Q: The target is a nuclear transport factor 2 family protein from an unclassified Enterococcus.

Target sequence: MKKSEETMVLMAYRNHYRWMIEADIEKLEQSLAPTFFLQHMSGLKQEKAVWLAEIASGGMNYLASHEDWVDTKIEGEKAELVGRNKVEAIIHENQGTWRLQLKMSFEKINGQWIILQAIASMY

Starting nanobody, numbered sequentially along the chain: QVQLVESGGGLVQPGGRLRLSCAASGFKGPIIIMQWYRQSPGTERELVAAIRLEDGETDYGDSVKGRFTISRDNAKTTVYLEMNSLKPEDTATYYCSALDYYLAYWGRGTQVTVSS

The two are predicted to dock like this:
């Protein structure tokens, strides 16, 4: 049971990257809480609708991701995940590869692990 | 393309001083934070100093407080690290980092060697 939930949270993380690369706005929207925000490496927060619009327009264009490390902790219907991926992207015309750490909070809602927030930093 | 170019490194005697510069170019939007990190062989990269470009707020690593000063130019495209009272343990490659709204970018580094 606990291992099954850890697998589901891990899959939610990996799907998040997949849908960012595919620019699958519908799947991203459905996986995120209405109050979702992404805190960028600058420390500044980008609200869900603005972040999704940036992906839809190609302003934030994720090209590829290589997972280096991931860890999850689950307590009841809440989960925390820290993931480390090397990410290839073009972000507002700046192309590069970044060592991106995401700290994600999840809540299980109607049987689905929903992402509440993501905090980006370097590793 | 984003570019960060460090300069000012070199060989200096203990107690000496150096001034490092980092020039940023190619950013499409404002740079929010610029930082200096350092790394010696066999160690992890260590934050030395940071400055928020909009308001000039600074932060320093404990080992350099009172000896190092980070500052910025009026155009907010170049930052400096004034390094005083240098010690052998300050020997490292010093890297400039810049954070725009989204991401961090790194320069190639400049070597500082403090030896008698």
């Amino acid at each position: 049971m606990k291992k099954s939930e850890e697998t589901m949270v891990l899959m939610a993380y990996r799907n998040h990257y997949r849908w960012m690369i595919e620019a699958d706005i519908e799947k991203l929207e459905q996986s995120l809480a209405p109050t979702f925000f992404l805190q960028h490496m600058s420390g500044l927060k980008q609200e869900k609708a603005v972040w999704l619009a940036e992906i839809a327009s190609g302003g934030m264009n994720y090209l590829a991701s290589h997972e280096d490390w991931v860890d999850t902790k689950i307590e009841g219907e809440k989960a925390e995940l820290v993931g480390r991926n090397k990410v290839e992207a073009i972000i507002h015309e700046n192309q590069g590869t970044w060592r991106l750490q995401l700290k994600m909070s999840f809540e299980k809602i109607n049987g689905q692990w929903i992402i509440l927030q993501a905090i980006a930093s370097m590793y | 393309q984003v570019q960060l170019v460090e300069s000012g490194g070199g060989l200096v005697q203990p107690g000496g001083r150096l001034r490092l510069s980092c020039a940023a170019s190619g950013f499409k939007g404002p740079i929010i934070i610029m930082q200096w990190y350092r790394q010696s062989p066999g160690t992890e990269r260590e934050l030395v100093a940071a400055i928020r470009l909009e308001d000039g707020e600074t932060d320093y690593g404990d080992s350099v407080k009172g000896r190092f000063t980070i500052s910025r130019d009026n155009a907010k495209t170049t930052v400096y690290l004034e390094m005083n009272s240098l010690k052998p343990e300050d020997t490292a490659t010093y890297y400039c980092s810049a954070l725009d709204y989204y991401l961090a970018y790194w320069g190639r580094g400049t070597q500082v060697t403090v030896s008698s």

A: Every structure and effect described here is predicted, and none is measured.

Q: With the starting nanobody as the reference, what comes of Ile33 to Val, Tyr102 to Ile and Tyr105 to Asp?

A: Ile33 grazes the target's Ser42, and Tyr105 lies against its Trp98. Tyr102 contacts the target's His40, Glu54, Met60, Ile91 and His92, hydrogen-bonding to Glu54, His92 and the Met41 backbone. Predicted binding is much weaker. No reliable pose emerges, perhaps because two aromatic contacts go at once.

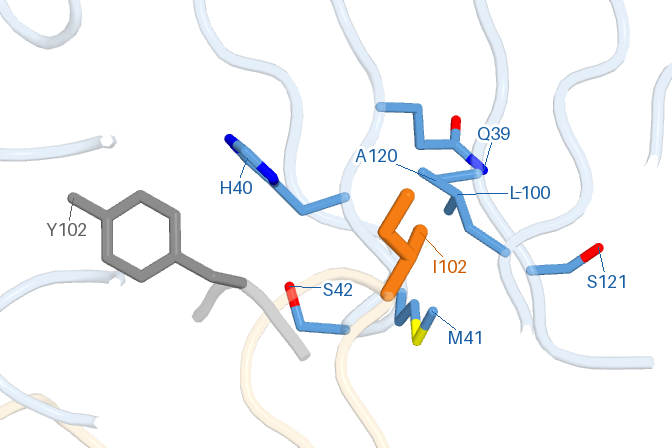
Tyr102 to Ile, overlaid on the reference pose near His40 and Met41, with the old side chain gray, the new one orange and target residues blue. These views use one predicted model apiece and draw its polar contacts as dashes; only those that persist from model to model count as bonds in the text.

Q: What about Tyr101 to Pro?

A: This CDR3 tyrosine rests on the target's His40, Leu44 and Gln46 and hydrogen-bonds to Ser42 and the Lys45 backbone. Predicted binding hardly changes, so the reference stays. Proline keeps only the backbone bond to Ser42, and Tyr102 loses its bond to the target's Glu54. The ring at 101 appears dispensable.

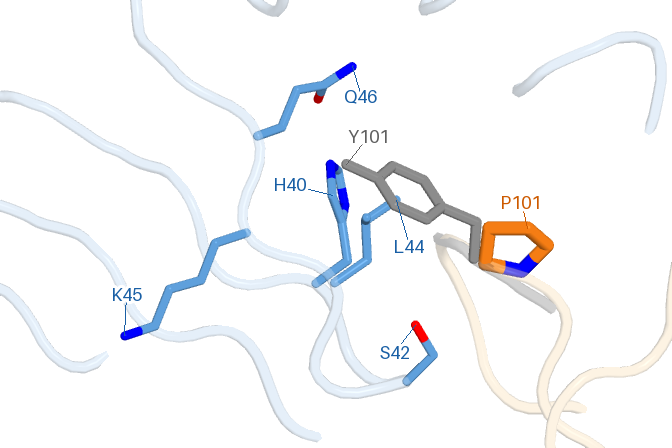
Tyr101 to Pro beside the target's His40, Ser42 and Leu44.

Q: And Gly26 to Ser with Leu99 to Ala?

A: Gly26 skims the target's Asn94, and Leu99 its Met41 and Ser42. The mutant comes out level in the prediction and is not kept. Ser26 has no lasting contact, while Ala99 settles against Ser42 and the binder's Ala104 against Met41, probably a trade of minor contacts.

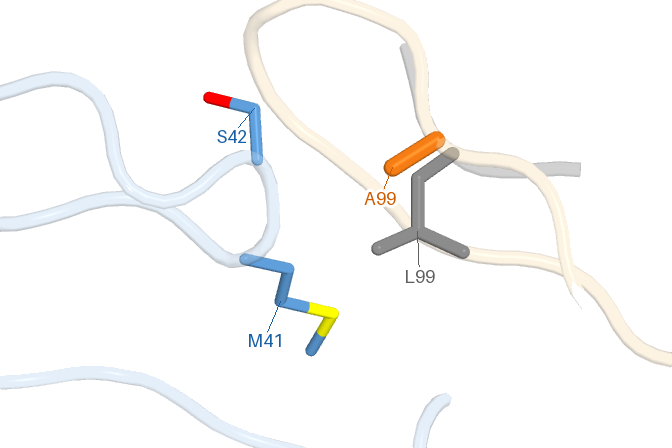
Leu99 to Ala near the target's Met41 and Ser42.

Q: How do Glu54 to Asp, Tyr101 to Pro and Ala104 to Tyr fare?

A: The binder's Glu54, in CDR2, has no steady contact, and Tyr101 sits as before. Ala104 touches the target's Met122 and bonds to Trp98 through its backbone. The trio is predicted to strengthen binding and becomes the reference. Tyr104 keeps both contacts and adds Met41, Asp54 stays clear, and Pro101 behaves as it did alone. A ring between two methionines is a plausible gain, though this mutant does not isolate it.

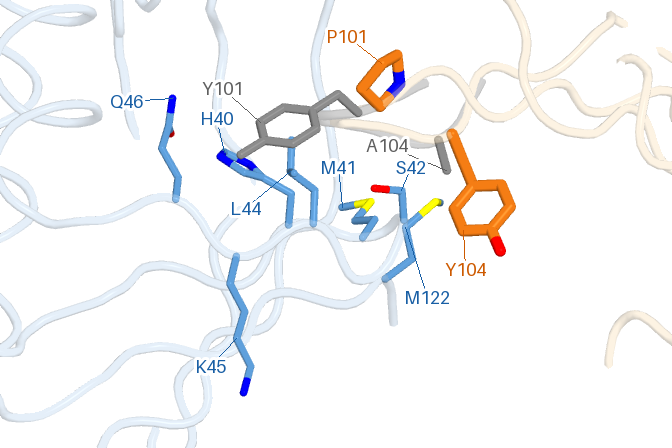
Tyr101 to Pro and Ala104 to Tyr, with the target's Met41, Ser42 and Met122.

Q: What follows from Ile33 to Glu and Asp100 to Thr?

A: Ile33 now has no steady partner, and Asp100 brushes the target's Ser42 and Asn94. The pair is expected to help, and both carry forward. Glu33 remains out of contact and Thr100 only grazes Ser42, so the contacts do not explain the gain.

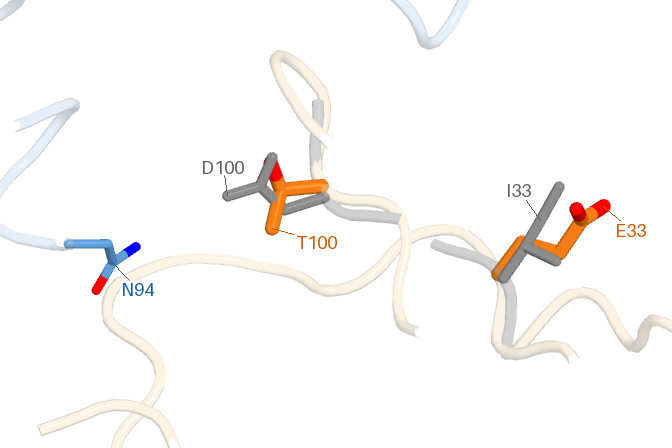
Asp100 to Thr and Ile33 to Glu, with the target's Asn94.

Q: Take Tyr102 to Pro, Leu103 to Ala and Tyr105 to Trp.

A: Tyr102 retains its partners except the target's Glu54. Leu103 nestles among the target's Met41, Ile91 and Trp98, and Tyr105 meets Asn94 and Trp98. The mutant falls far behind in the prediction. Trp105 reaches more of the target, but Pro102 holds only His40 and Ile91, and Ala103 only Ile91. Proline lacks a backbone NH, which may explain the lost bond to Met41.

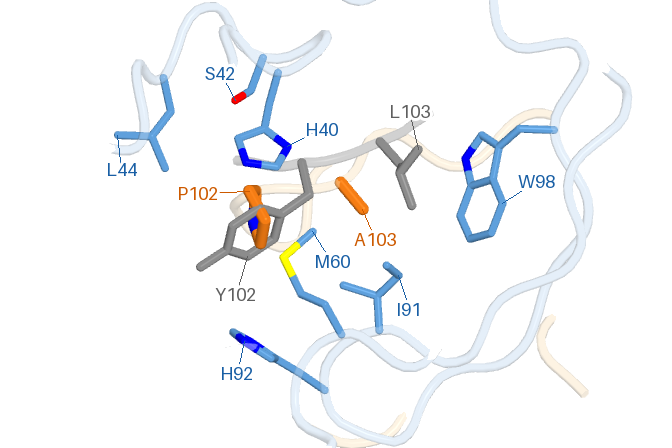
Tyr102 to Pro and Leu103 to Ala near the target's His40, Ile91 and Trp98.

Q: What about Thr100 to Ile with Leu103 to Phe?

A: Thr100 grazes the target's Ser42, and Leu103 occupies the Met41, Ile91 and Trp98 patch. These mutations are expected to reduce affinity sharply. Ile100 gains Ile91 and Asn94, but Phe103 loses Met41, and the binder's Tyr102 loses its bonds to Met41 and His92. The added bulk may displace the loop.

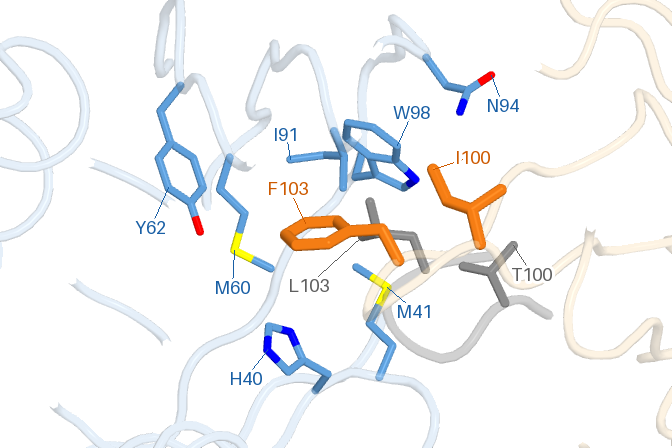
Leu103 to Phe and Thr100 to Ile around the target's Met41, Ile91 and Trp98.

Q: And Tyr102 to Val with Leu103 to Arg?

A: Together these residues cover the target's His40, Met41, Met60, Ile91, His92 and Trp98. Predicted binding is far weaker, with no dependable pose. Valine is probably too short, and arginine brings charge to a nonpolar patch.

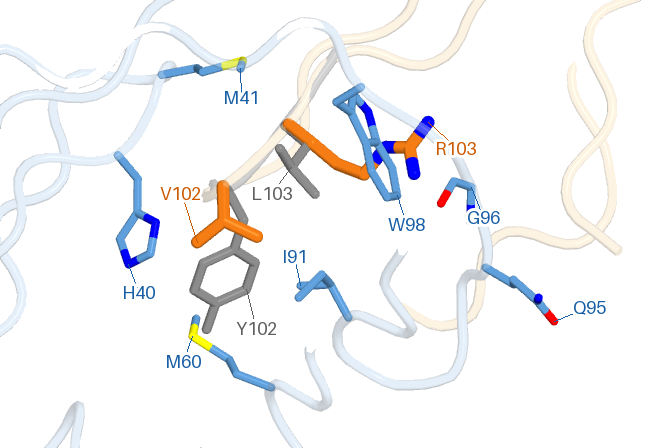
Tyr102 to Val and Leu103 to Arg, overlaid on the reference pose near the target's Met41 and Ile91.

Q: What does Tyr102 to Leu do alone?

A: The tyrosine hydrogen-bonds to the target's His92 and Met41 backbone while touching His40, Met60 and Ile91. The swap is expected to hurt. Leucine still reaches both histidines and Met60, but loses Ile91 and the His92 bond, and its backbone pairs with Ser42 instead. Hydrophobic bulk alone seems an incomplete substitute.

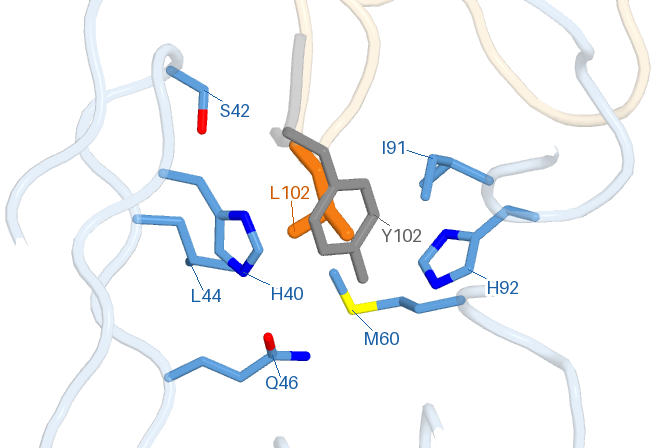
Tyr102 to Leu among the target's His40, Met60 and His92.

Q: How about Ile32 to Leu, Leu103 to Gly and Tyr104 to Arg?

A: Ile32 brushes the target's Ser42, Leu103 fills its nonpolar patch, and Tyr104 spans its Met41 and Met122. The set is predicted to weaken binding greatly. Leu32 changes little, but Gly103 scarcely reaches the patch, Arg104 loses Met41, and Tyr102's backbone bond disappears. Uncovering Met41 is a likely cost.

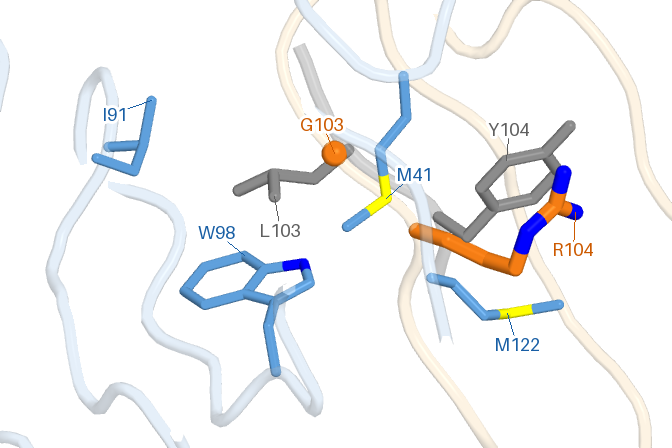
Tyr104 to Arg and Leu103 to Gly near the target's Met41, Trp98 and Met122.

Q: And Leu53 to Met?

A: This CDR2 residue makes no steady contact. Predicted binding is essentially unchanged, and the reference stands. Methionine also stays off the target, which probably explains the indifference.

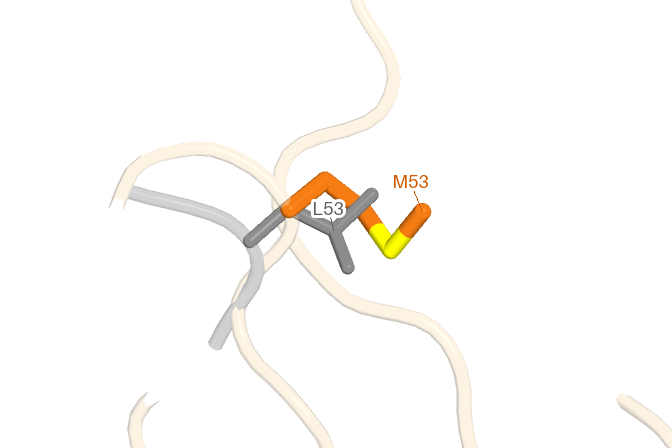
Leu53 to Met, with no target residue close enough to draw.

Q: What happens with Tyr104 to Met?

A: The ring touches the target's Met41 and Met122, and the backbone bonds to Trp98. The mutant comes out behind in the prediction. Methionine keeps Met122 and the bond but misses Met41, suggesting that a broad ring bridges the two better than a flexible chain.

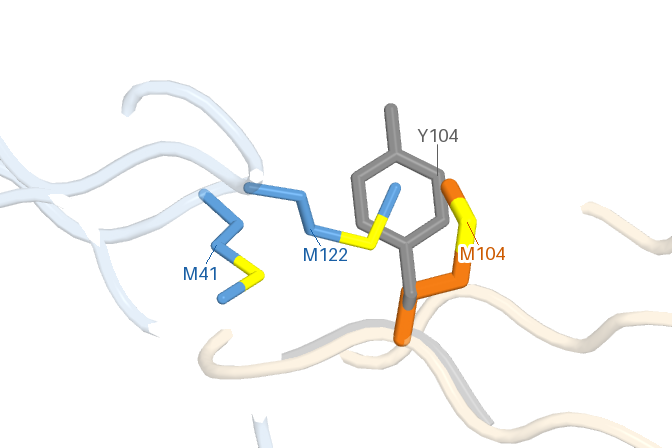
Tyr104 to Met beside the target's Met41 and Met122.

Q: What about Gly29 to Asp?

A: Gly29, in CDR1, has no lasting contact. The mutation is expected to enhance affinity greatly and joins the reference. Asp29 presses against the target's His92 and hydrogen-bonds to it, while Tyr102 gives up its own His92 bond and its Ile91 contact. The binder's Gln1 and Val2 also gain bonds to the target's Gln95 and Asn94, respectively. A carboxylate suits a histidine donor and may anchor this edge.

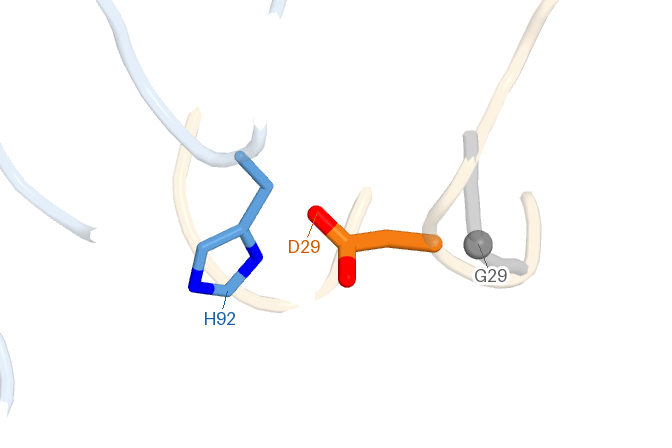
Gly29 to Asp next to the target's His92.

Q: And Pro101 to Gly with Tyr102 to Leu?

A: Pro101 bonds to the target's Ser42, and Tyr102 now lies against His40, Leu44, Met60 and His92. The pair is expected to hurt badly. Both backbone bonds survive, but Leu102 packs only against His40. Leucine was already unfavorable in an earlier reference, and glycine may loosen the loop further.

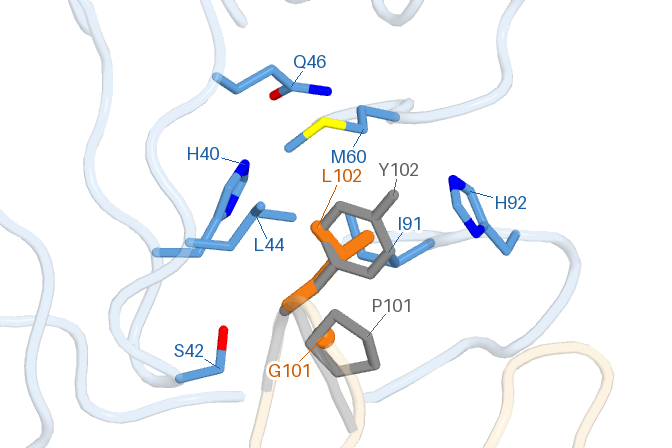
Tyr102 to Leu and Pro101 to Gly near the target's His40, Ser42 and Leu44.

Q: How do Tyr104 to Glu and Tyr105 to Ile fare?

A: Tyr104 bridges the target's two methionines, and Tyr105 leans on its Trp98. Predicted binding drops steeply. Glu104 loses Met41, Ile105 only skims Trp98, and hydrogen bonds from the binder's Gln1, Val2 and Tyr102 vanish. These surfaces seem to prefer rings, though the two effects cannot be separated.

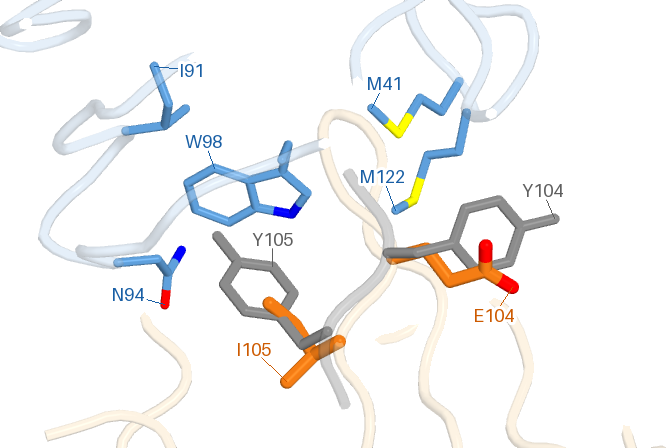
Tyr104 to Glu and Tyr105 to Ile near the target's Met41, Trp98 and Met122.

Q: What about Tyr102 to Ser?

A: The ring sits among the target's His40, Leu44, Met60 and His92. This single mutation is predicted to weaken binding severely, leaving no credible pose. Serine offers a hydroxyl without the ring's reach or surface, so that packing appears central.

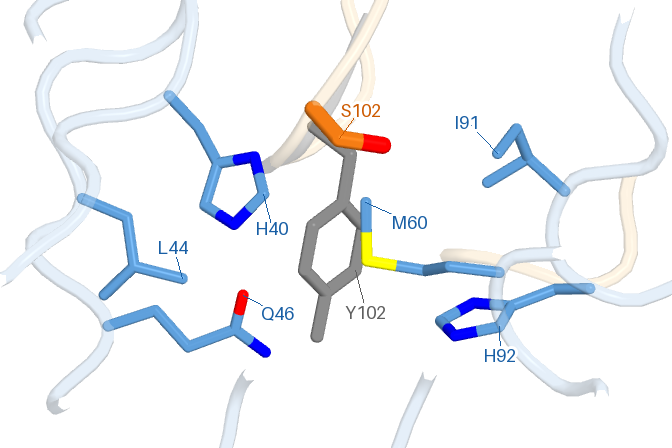
Tyr102 to Ser among the target's His40, Leu44, Met60 and His92.

Q: And Tyr102 to Lys, Leu103 to Ile and Tyr105 to Lys?

A: These residues cover the target's histidine site, nonpolar patch and Trp98, respectively. The mutant lands far behind in the prediction, without a trustworthy pose. Two charged chains probably replace the rings poorly, and isoleucine's share is unknown.

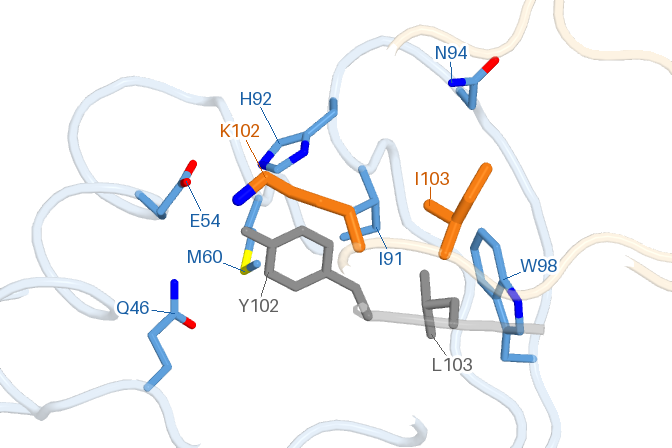
Tyr102 to Lys and Leu103 to Ile, overlaid on the reference pose near the target's Met60, Ile91 and Trp98.

Q: What comes of Leu99 to Gln, Thr100 to Pro and Tyr104 to Arg?

A: Leu99 now rests on the target's Met41 and Ser42, Thr100 grazes Ser42, and Tyr104 spans Met41 and Met122. Predicted binding is much weaker. Gln99 and Pro100 keep similar contacts, but Arg104 misses both methionines, and the binder's Gln1 and Val2 lose their bonds. The missing ring is a likely contributor.

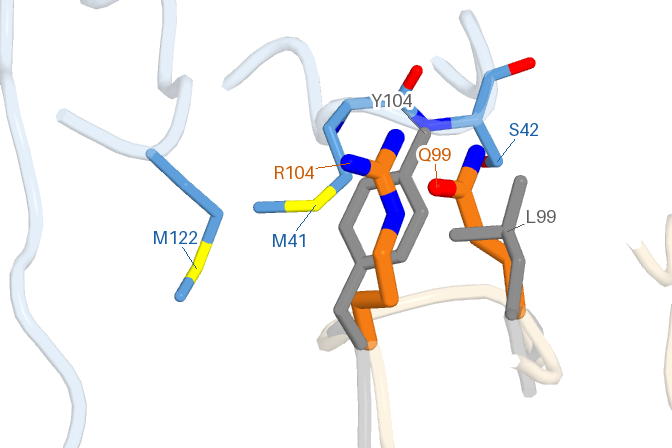
Tyr104 to Arg and Leu99 to Gln near the target's Met41, Ser42 and Met122.

Q: And Asp29 to Leu?

A: Asp29 touches and hydrogen-bonds to the target's His92. The change is expected to reduce affinity. Leucine keeps the contact without the bond, and the binder's Gln1 loses its bond too. Polar pairing appears to matter beyond filling space.

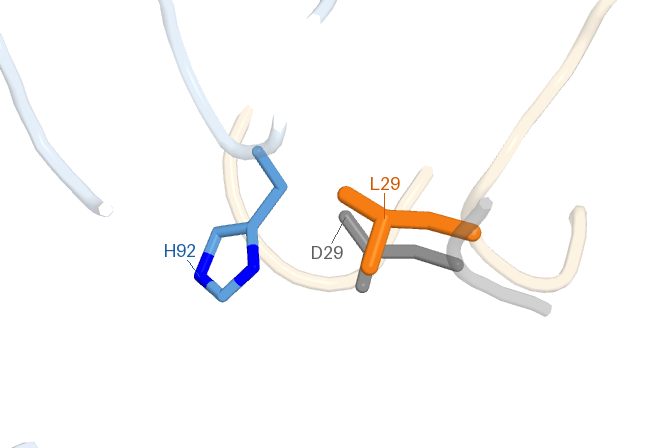
Asp29 to Leu beside the target's His92.

Q: Which design is best overall?

A: The reference carrying Gly29 to Asp, Ile33 to Glu, Glu54 to Asp, Asp100 to Thr, Tyr101 to Pro and Ala104 to Tyr. Its predicted binding is far stronger than the start's, with a confidently modelled interface.

Its sequence: QVQLVESGGGLVQPGGRLRLSCAASGFKDPIIEMQWYRQSPGTERELVAAIRLDDGETDYGDSVKGRFTISRDNAKTTVYLEMNSLKPEDTATYYCSALTPYLYYWGRGTQVTVSS

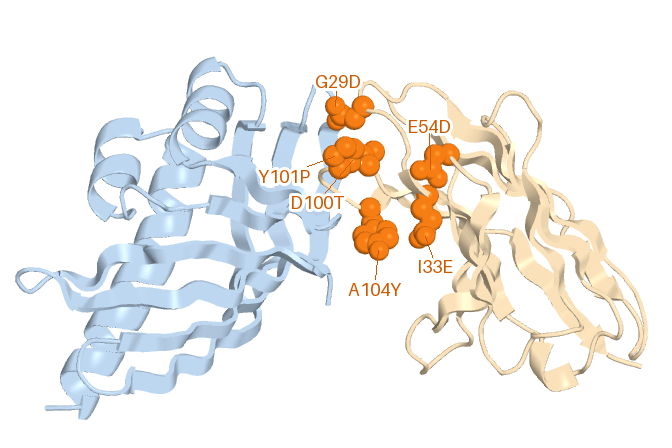
The final complex, with the target pale blue, the binder pale orange and side chains that differ from the start as orange spheres.

Q: What does this target want from a binder?

A: The predictions favor a largely aromatic CDR3 held by backbone bonds to the target's Met41, Ser42 and Trp98. They favor tyrosine at binder position 102 against His40, Leu44, Met60 and His92, and at 104 across Met41 and Met122. Leu103 on the Met41, Ile91 and Trp98 patch and Tyr105 on Trp98 look worth keeping, although neither is changed alone.

In CDR1, they favor aspartate at 29 to bond with the target's His92, beside Lys28's salt bridge to the target's Glu93. Binder position 101 tolerates proline, and 53 tolerates methionine. They disfavor losing the ring at 102 or 104, a nonpolar residue at 29, and combinations that shrink, enlarge or charge position 103.